Target, a TIGR02444 family protein from Aliivibrio: MLPSSNIPLNEHQLASITQEAFWCFSLSHYKKDGVKQAALALQDTYFGNVNLALLLIWLNSLNLSFSVSDLPLLEAALHKSDTLLHSYRKLRKQIKSTQDQTLYQEALRFELQIEKQQQSDLITALIRIPLVIKTDNNQISLLTHYCRSLQADALLPALESNQHNNTE

Starting binder, a 117-residue nanobody: QWQLVESGGGLVQAGGSLRLSCTASGFTFGDGEMGWYRQTAGNEREWVAFITSGGSTSYADSVKGRFTISRDNAKNTVYLQMNSLKPEDTAVYYCAAELALFSPASWGQGTPVTVSS

Co-folded model of the target and the binder:
């Protein structure tokens, strides 16, 4: 059992936890070296969810956390959409093989809408979980717990980028 | 047919301004993310700015405070307002549609910008 600091968010801080802010962070984080490749490896090799990983990275950049025992609530929020997205990616790959570039680009655009829905579902679940401001810098990050559960620890340096960005 | 067409490039003196436009045909920006990139000869394309469907923006450090990205979904157009231009801003500027987190952006043909000293 890890001790946690329990400094709750005020209403303004909580209102800033939105899907739009999360999406903007995600796109910006992807511009950093190695992040895209690590995210693809997490998805394709370790069967992790990239949107959940991005959420945990975003929370860490905001100095926010929650109890690791609540991670399954976020995973449960993704269950239905993960099933649909897996099936859709098979269809999209079939569309790619037709070499119809216009149809393939439309298929990618629809896949992006599913990705945004996953982020919205994560935000909806997250606001029901007690969020705290981190005051214990020695605490193991939620992303580390998630990656360890998938045996994907090797991806941590690239996923985090280990650089401060514009969100700090 | 799906196309992105950039316009507004040209020759401008250092310290000047240009406004680039990018209009999409064959699809609607509405729920898409749009960006600007630039490329000099012999180099990879460099990201400049993006704007989300919700209107949130982000900028490369080299252009913050000088460039502004905006969108007009009714005109299916994204803009890049470039102020306080420097010779280092000389490049071909490309509009891009961000179609998926892992896929390459879809590109326009580019519009050249030359900033003279």
């Amino acid at each position: 059992m890890l001790p946690s600091s329990n400094i709750p968010l005020n209403e303004h801080q909580l209102a800033s936890i939105t899907q739009e802010a999360f999406w903007c962070f995600s796109l910006s984080h992807y511009k950093k070296d190695g992040v895209k490749q690590a995210a693809l490896a997490l998805q394709d090799t370790y069967f992790g969810n990239v949107n959940l990983a991005l959420l945990l990275i975003w929370l860490n950049s905001l100095n926010l956390s929650f109890s690791v025992s609540d991670l399954p609530l976020l995973e449960a929020a993704l269950h239905k959409s993960d099933t649909l997205l897996h099936s859709y990616r098979k269809l999209r790959k079939q569309i790619k093989s037709t070499q119809d570039q216009t149809l393939y680009q439309e298929a990618l655009r629809f896949e992006l809408q599913i990705e945004k829905q996953q982020q919205s579902d994560l935000i909806t679940a997250l606001i029901r979980i007690p969020l705290v401001i981190k005051t214990d810098n020695n605490q193991i990050s939620l992303l580390t717990h998630y990656c360890r559960s998938l045996q994907a620890d090797a991806l941590l340096p690239a996923l985090e980028s280990n650089q401060h960005n514009n969100t700090e | 047919q799906w196309q992105l067409v950039e316009s507004g490039g040209g020759l401008v003196q250092a310290g000047g301004s240009l406004r680039l436009s990018c209009t999409a045909s064959g699809f609607t920006f509405g729920d898409g993310e749009m960006g600007w990139y630039r490329q000099t000869a012999g180099n990879e394309r460099e990201w400049v700015a993006f704007i989300t469907s919700g209107g949130s923006t982000s900028y490369a450090d080299s252009v913050k405070g000088r460039f502004t990205i905006s969108r007009d979904n009714a005109k299916n157009t994204v803009y890049l307002q470039m102020n306080s231009l420097k010779p280092e801003d000389t490049a071909v500027y490309y509009c891009a549609a961000e179609l998926a987190l892992f896929s390459p952006a879809s590109w326009g043909q580019g519009t050249p910008v030359t900033v003279s000293s």

The site is largely helical. One stretch of the target presents Trp23, Cys24, Leu27, Tyr30 and Lys31, and another presents Gln105, Leu108, Arg109 and Lys116, mixing hydrophobic surface with positive charge. Numbering is sequential along each chain and follows no antibody scheme.

Each effect comes from comparing predicted interfaces, so structures and outcomes alike are computed, not measured. Every candidate is built on the parent, the best design so far, and judged against it.

## Candidate 1

The replacements are Glu33→Asp/Ser56→Leu. In CDR1, Glu33 hydrogen-bonds to target Trp23, rests against Trp23 and Leu27, and forms a salt bridge with Lys116. In CDR2, Ser56 hydrogen-bonds to target Glu20 and touches Cys24.

Predicted binding improves, and this becomes the parent. Asp33 keeps both polar links with a shorter side chain, while Leu56 trades hydrogen bonds for packing against target Glu20, Ala21 and Cys24. Either could supply the gain.

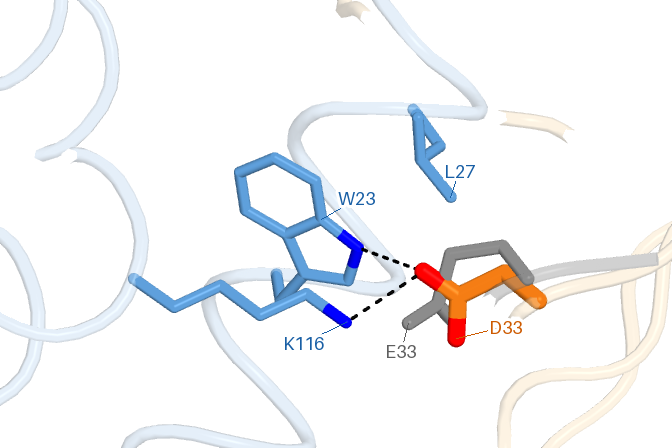
Glu33→Asp, with the old side chain gray, the new one orange, and target Trp23, Leu27 and Lys116 blue. Dashes in these pictures mark polar contacts in a single prediction; the text follows the consensus of the predictions, so the two can differ.

## Candidate 2

Ala105→Glu alters a CDR3 residue that grazes target Gln105 and Leu108. It is expected to leave affinity about the same and is not kept. The glutamate finds no steady partner, which may explain the indifference.

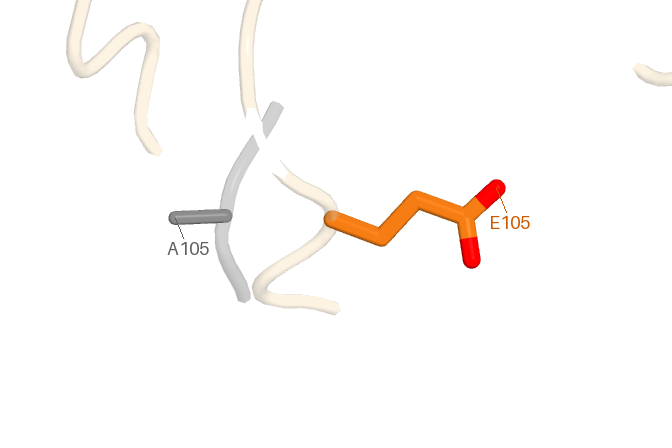
Ala105→Glu, with the old binder laid onto the new pose and no target residue near enough to draw.

## Candidate 3

Ser53→Ala/Leu99→Lys changes a CDR2 serine with no stable contact and a CDR3 leucine lying against target Arg109.

The pair is predicted to disfavor binding, so the parent stands. Ala53 brushes target Glu20, and Lys99 hydrogen-bonds to target Gln105 and touches Leu108. Positive charge near target Arg109 may be costly, though neither replacement is tested alone.

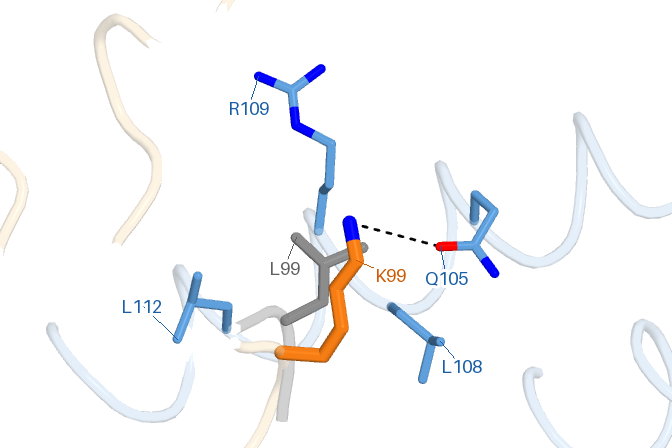
Leu99→Lys with target Gln105, Leu108, Arg109 and Leu112.

## Candidate 4

Phe102→Gly removes a CDR3 ring that sits against target Tyr30, Lys36 and Leu40; the residue also has a backbone hydrogen bond to Lys36.

The modelled nanobody binds better and becomes the parent. Gly102 only skims target Tyr30 and Lys36, but binder Leu101 gains contact with target Leu27. A smaller, more flexible residue may let its neighbor settle.

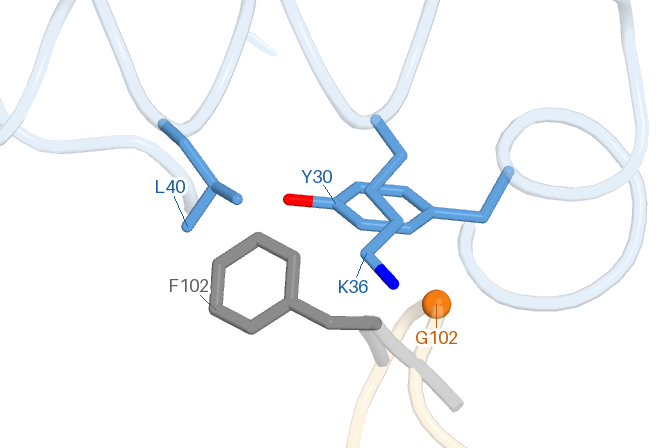
Phe102→Gly with target Tyr30, Lys36 and Leu40.

## Candidate 5

Next is Asp33→Ser/Ala105→His. Asp33 links to target Trp23 and Lys116, and binder Ala105 now makes a backbone hydrogen bond to target Gln105.

Predicted binding weakens, and both are dropped. Ser33 holds target Trp23 but loses the salt bridge, while His105 keeps the backbone bond and adds contact with target Leu108. Binder Asp31 also loses its bridge to target Arg109. Lost charge pairing is a plausible cause, though the histidine may contribute.

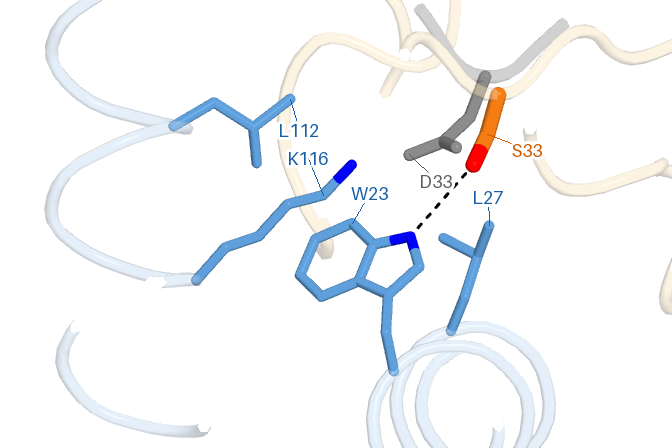
Asp33→Ser with target Trp23, Leu27, Leu112 and Lys116.

## Candidate 6

Asp33→Leu/Ser106→Tyr replaces the same partner of target Trp23 and Lys116, plus a CDR3 serine in faint contact with target Gln105.

The pair is expected to lower affinity sharply and is discarded. No reliable pose emerges, so new contacts cannot be read. Leucine can make neither of the carboxylate's polar links, but the tyrosine's bulk could also matter.

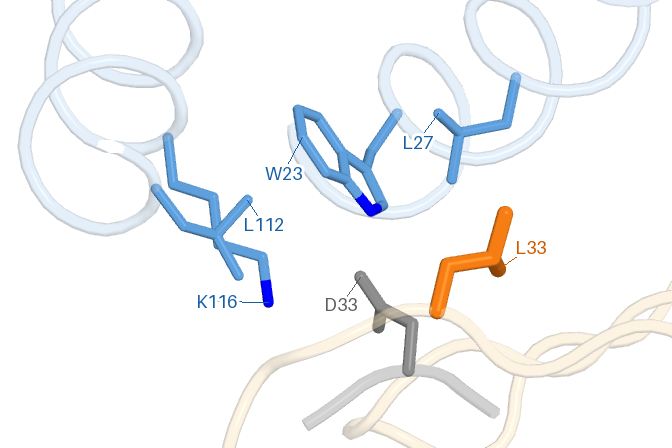
Asp33→Leu with target Trp23, Leu27, Leu112 and Lys116.

## Candidate 7

In Leu56→Ser/Ser103→Asp, the outgoing leucine lies against target Glu20 and Cys24, and the CDR3 serine hydrogen-bonds to target Lys36.

The predicted influence on binding is neutral, so the parent stays. Ser56 regains its hydrogen bonds to target Glu20, and Asp103 forms a salt bridge with target Lys36. Both exchanges may be even, or their effects may cancel.

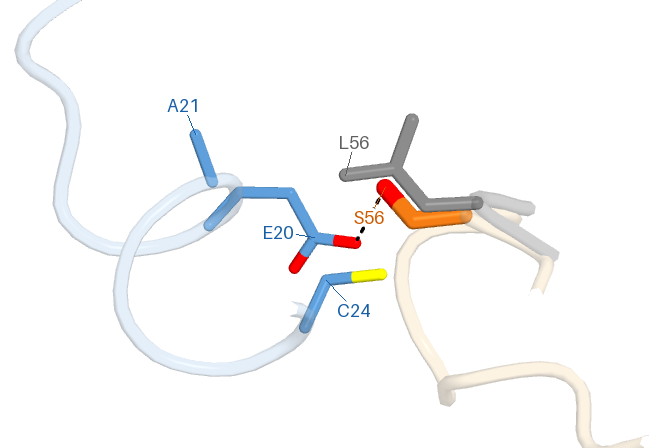
Leu56→Ser with target Glu20, Ala21 and Cys24.

## Candidate 8

Ser58→Thr/Gly102→Asp changes a CDR2 serine hydrogen-bonded to target Ser28 and the glycine skimming target Tyr30 and Lys36.

This candidate is computed to bind worse and is set aside. Thr58 rests on target Cys24 and Ser28 without the hydrogen bond, and Asp102 meets target Tyr30 and Lys36. Contacts shift elsewhere, and binder Asp31 loses target Arg109. Restoring a side chain at 102 may unsettle the loop, but the threonine could equally be responsible.

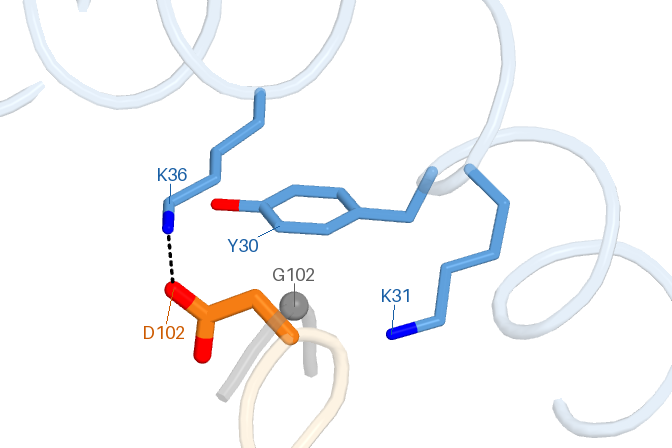
Gly102→Asp with target Tyr30, Lys31 and Lys36.

## Candidate 9

Thr28→Val alters a CDR1 residue that just reaches target Arg109. Predicted binding is essentially unchanged, and threonine stays. Val28 makes a backbone hydrogen bond to that arginine, suggesting that the threonine hydroxyl matters little.

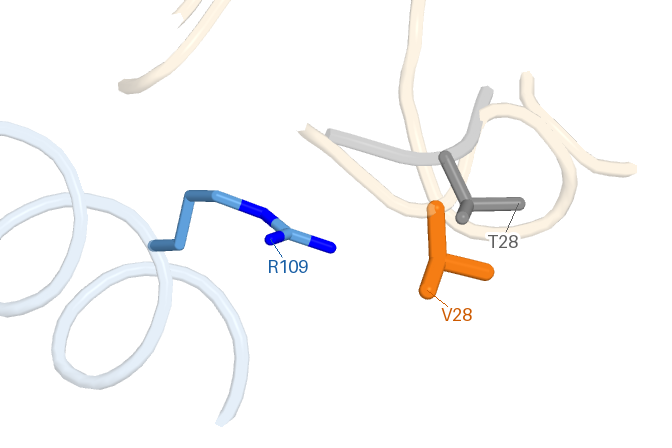
Thr28→Val beside target Arg109.

## Candidate 10

Phe50→Met replaces a CDR2 ring spanning target Cys24, Leu27 and Ser28. It is expected to lower affinity and is not kept. Of those partners, methionine retains only Leu27. Although nearby binder residues gain contacts, a flexible chain probably covers this helix face less well than a broad ring.

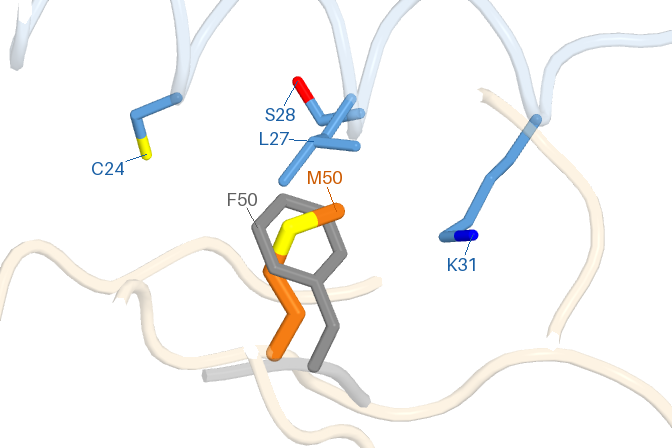
Phe50→Met with target Cys24, Leu27, Ser28 and Lys31.

## Candidate 11

Ser103→Tyr enlarges the residue hydrogen-bonded to target Lys36. Its modelled influence on binding is neutral, and the parent remains. Tyr103 leans on target Leu108 instead, while binder Asp31 loses its bridge to target Arg109. New packing may offset the lost polar links.

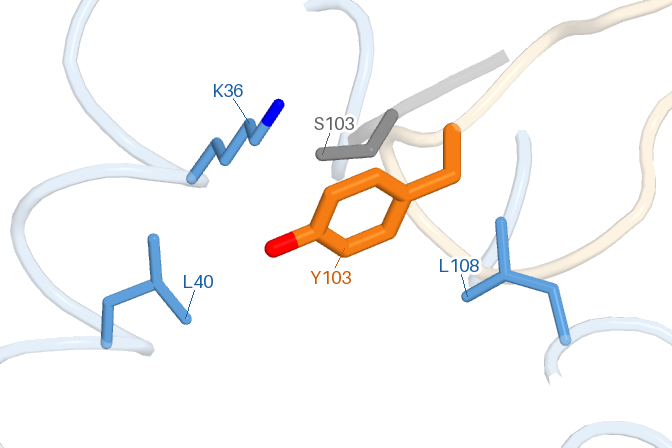
Ser103→Tyr with target Lys36, Leu40 and Leu108.

## Candidate 12

Ala105→Glu is applied to the current parent, where the alanine has a backbone hydrogen bond to target Gln105.

The nanobody is predicted to bind better and becomes the parent. Binder Glu105 forms a salt bridge with target Lys96, and binder Ser106 hydrogen-bonds to target Gln105, although Ser103 loses its bond to target Lys36. The same replacement is neutral in candidate 2, whose parent differs only by having Phe102. Glycine there may let CDR3 bring the glutamate within reach of the lysine.

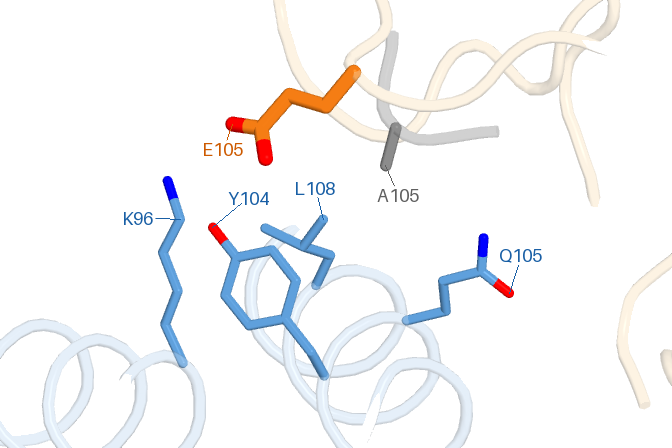
Ala105→Glu with target Lys96, Tyr104, Gln105 and Leu108.

## Candidate 13

Ser53→Asn changes a residue in marginal contact with target Lys116. Computed binding is about level with the parent, which is retained. Asparagine makes no lasting contact, so this position seems to contribute little.

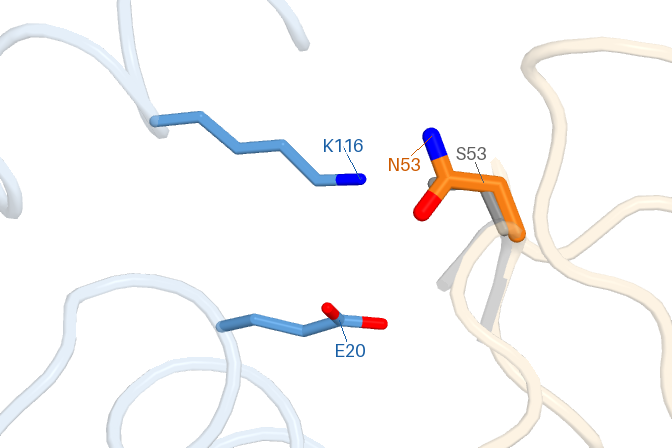
Ser53→Asn with target Glu20 and Lys116.

## Candidate 14

Asp33→Phe changes only the partner of target Trp23 and Lys116. It is expected to lower affinity greatly and is rejected. The binder cannot be placed with confidence. Likely causes are the lost polar links and a ring too large for the space.

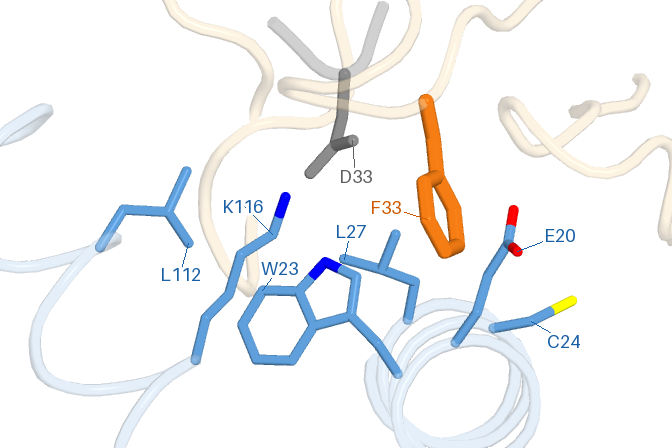
Asp33→Phe with target Glu20, Trp23, Cys24, Leu27, Leu112 and Lys116.

## Candidate 15

Leu99→Gly removes a side chain now resting on target Leu108. It is predicted to disfavor binding, so leucine stays. Gly99 scarcely reaches target Trp23 and Leu112, and binder Asp31 and Glu105 both lose their salt bridges. The leucine probably supplies packing and helps hold the loops in position.

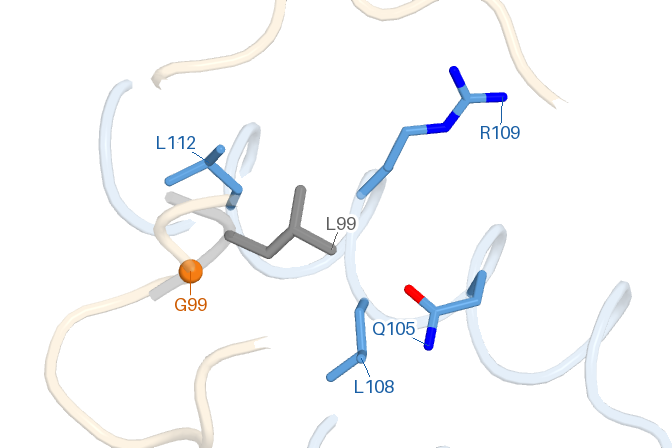
Leu99→Gly with target Gln105, Leu108, Arg109 and Leu112.

## Candidate 16

The replacements are Leu56→Arg/Glu98→Ala. Leu56 contacts target Glu20 and Cys24, while Glu98 in CDR3 touches target Leu27 and forms a salt bridge with Lys31.

The nanobody is predicted to bind far worse, and neither is kept. The pose is too uncertain to interpret. Losing the salt bridge and crowding the helix with arginine are both possible causes.

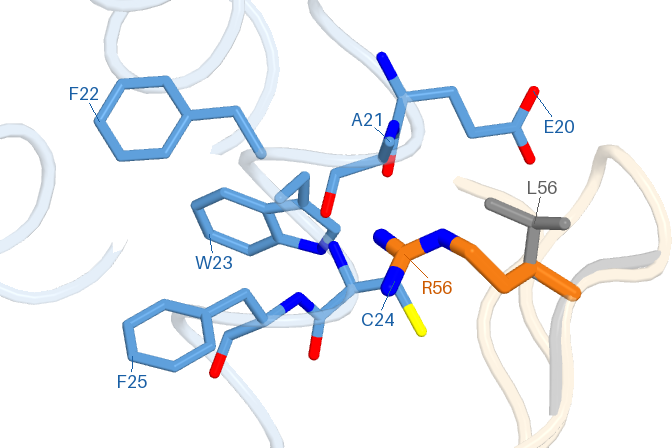
Leu56→Arg, with the variant laid onto the earlier design's pose beside target Glu20 through Phe25.

## Candidate 17

Gly54→His adds a side chain at a CDR2 position with no persistent target contact. The predicted influence on binding is neutral, and glycine stays. His54 meets target Glu20, apparently too peripheral a contact to matter.

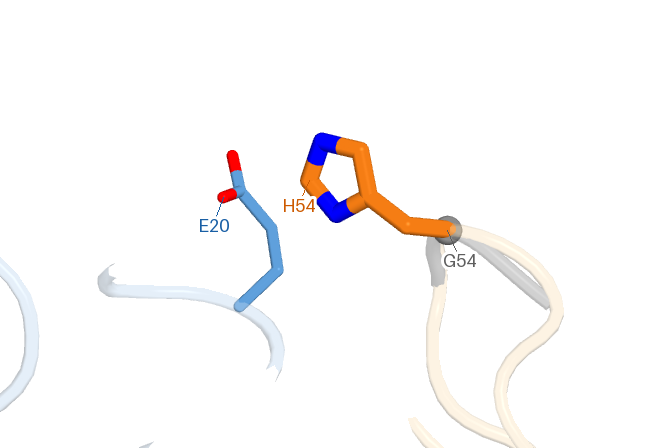
Gly54→His beside target Glu20.

## Overall best and site preferences

The best design is candidate 12: QWQLVESGGGLVQAGGSLRLSCTASGFTFGDGDMGWYRQTAGNEREWVAFITSGGLTSYADSVKGRFTISRDNAKNTVYLQMNSLKPEDTAVYYCAAELALGSPESWGQGTPVTVSS

It carries Glu33→Asp/Ser56→Leu/Phe102→Gly/Ala105→Glu and is predicted to bind far better than the start, with a confidently modelled interface.

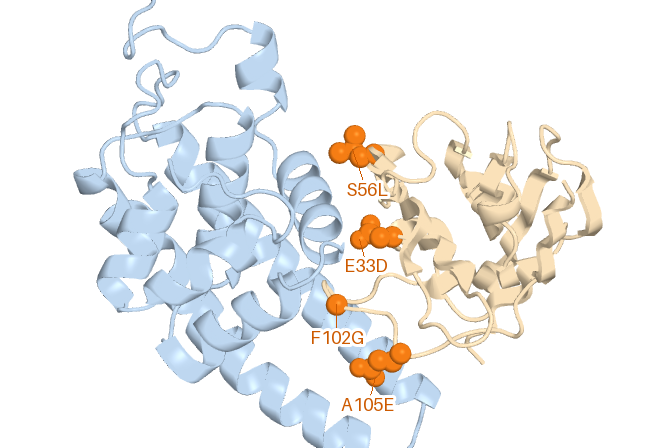
The final complex, with the target pale blue, the binder pale orange, and side chains that differ from the start as orange spheres.

The predictions favor acidic binder residues facing the target's positive charges: Asp33 with Lys116, Glu98 with Lys31, Asp31 with Arg109, and Glu105 with Lys96. Support is strongest at position 33, where every candidate lacking an acid fares worse. Glu105 helps alongside Gly102 but not Phe102.

They also favor hydrophobic cover of the helices, with an aromatic ring at binder position 50 over target Cys24, Leu27 and Ser28, and leucine at 99 against target Leu108. Binder Leu101 and framework Trp2, Tyr37 and Trp47 make further contacts but are never varied. Binder positions 28, 53, 54 and 103 accept some changes without predicted gain.

The modelled outcomes argue against bulky nonpolar residues at 33, methionine at 50, glycine at 99 and phenylalanine at 102. Lysine at 99, aspartate at 102, arginine at 56 and alanine at 98 are also suspect, though each appears only with a second replacement.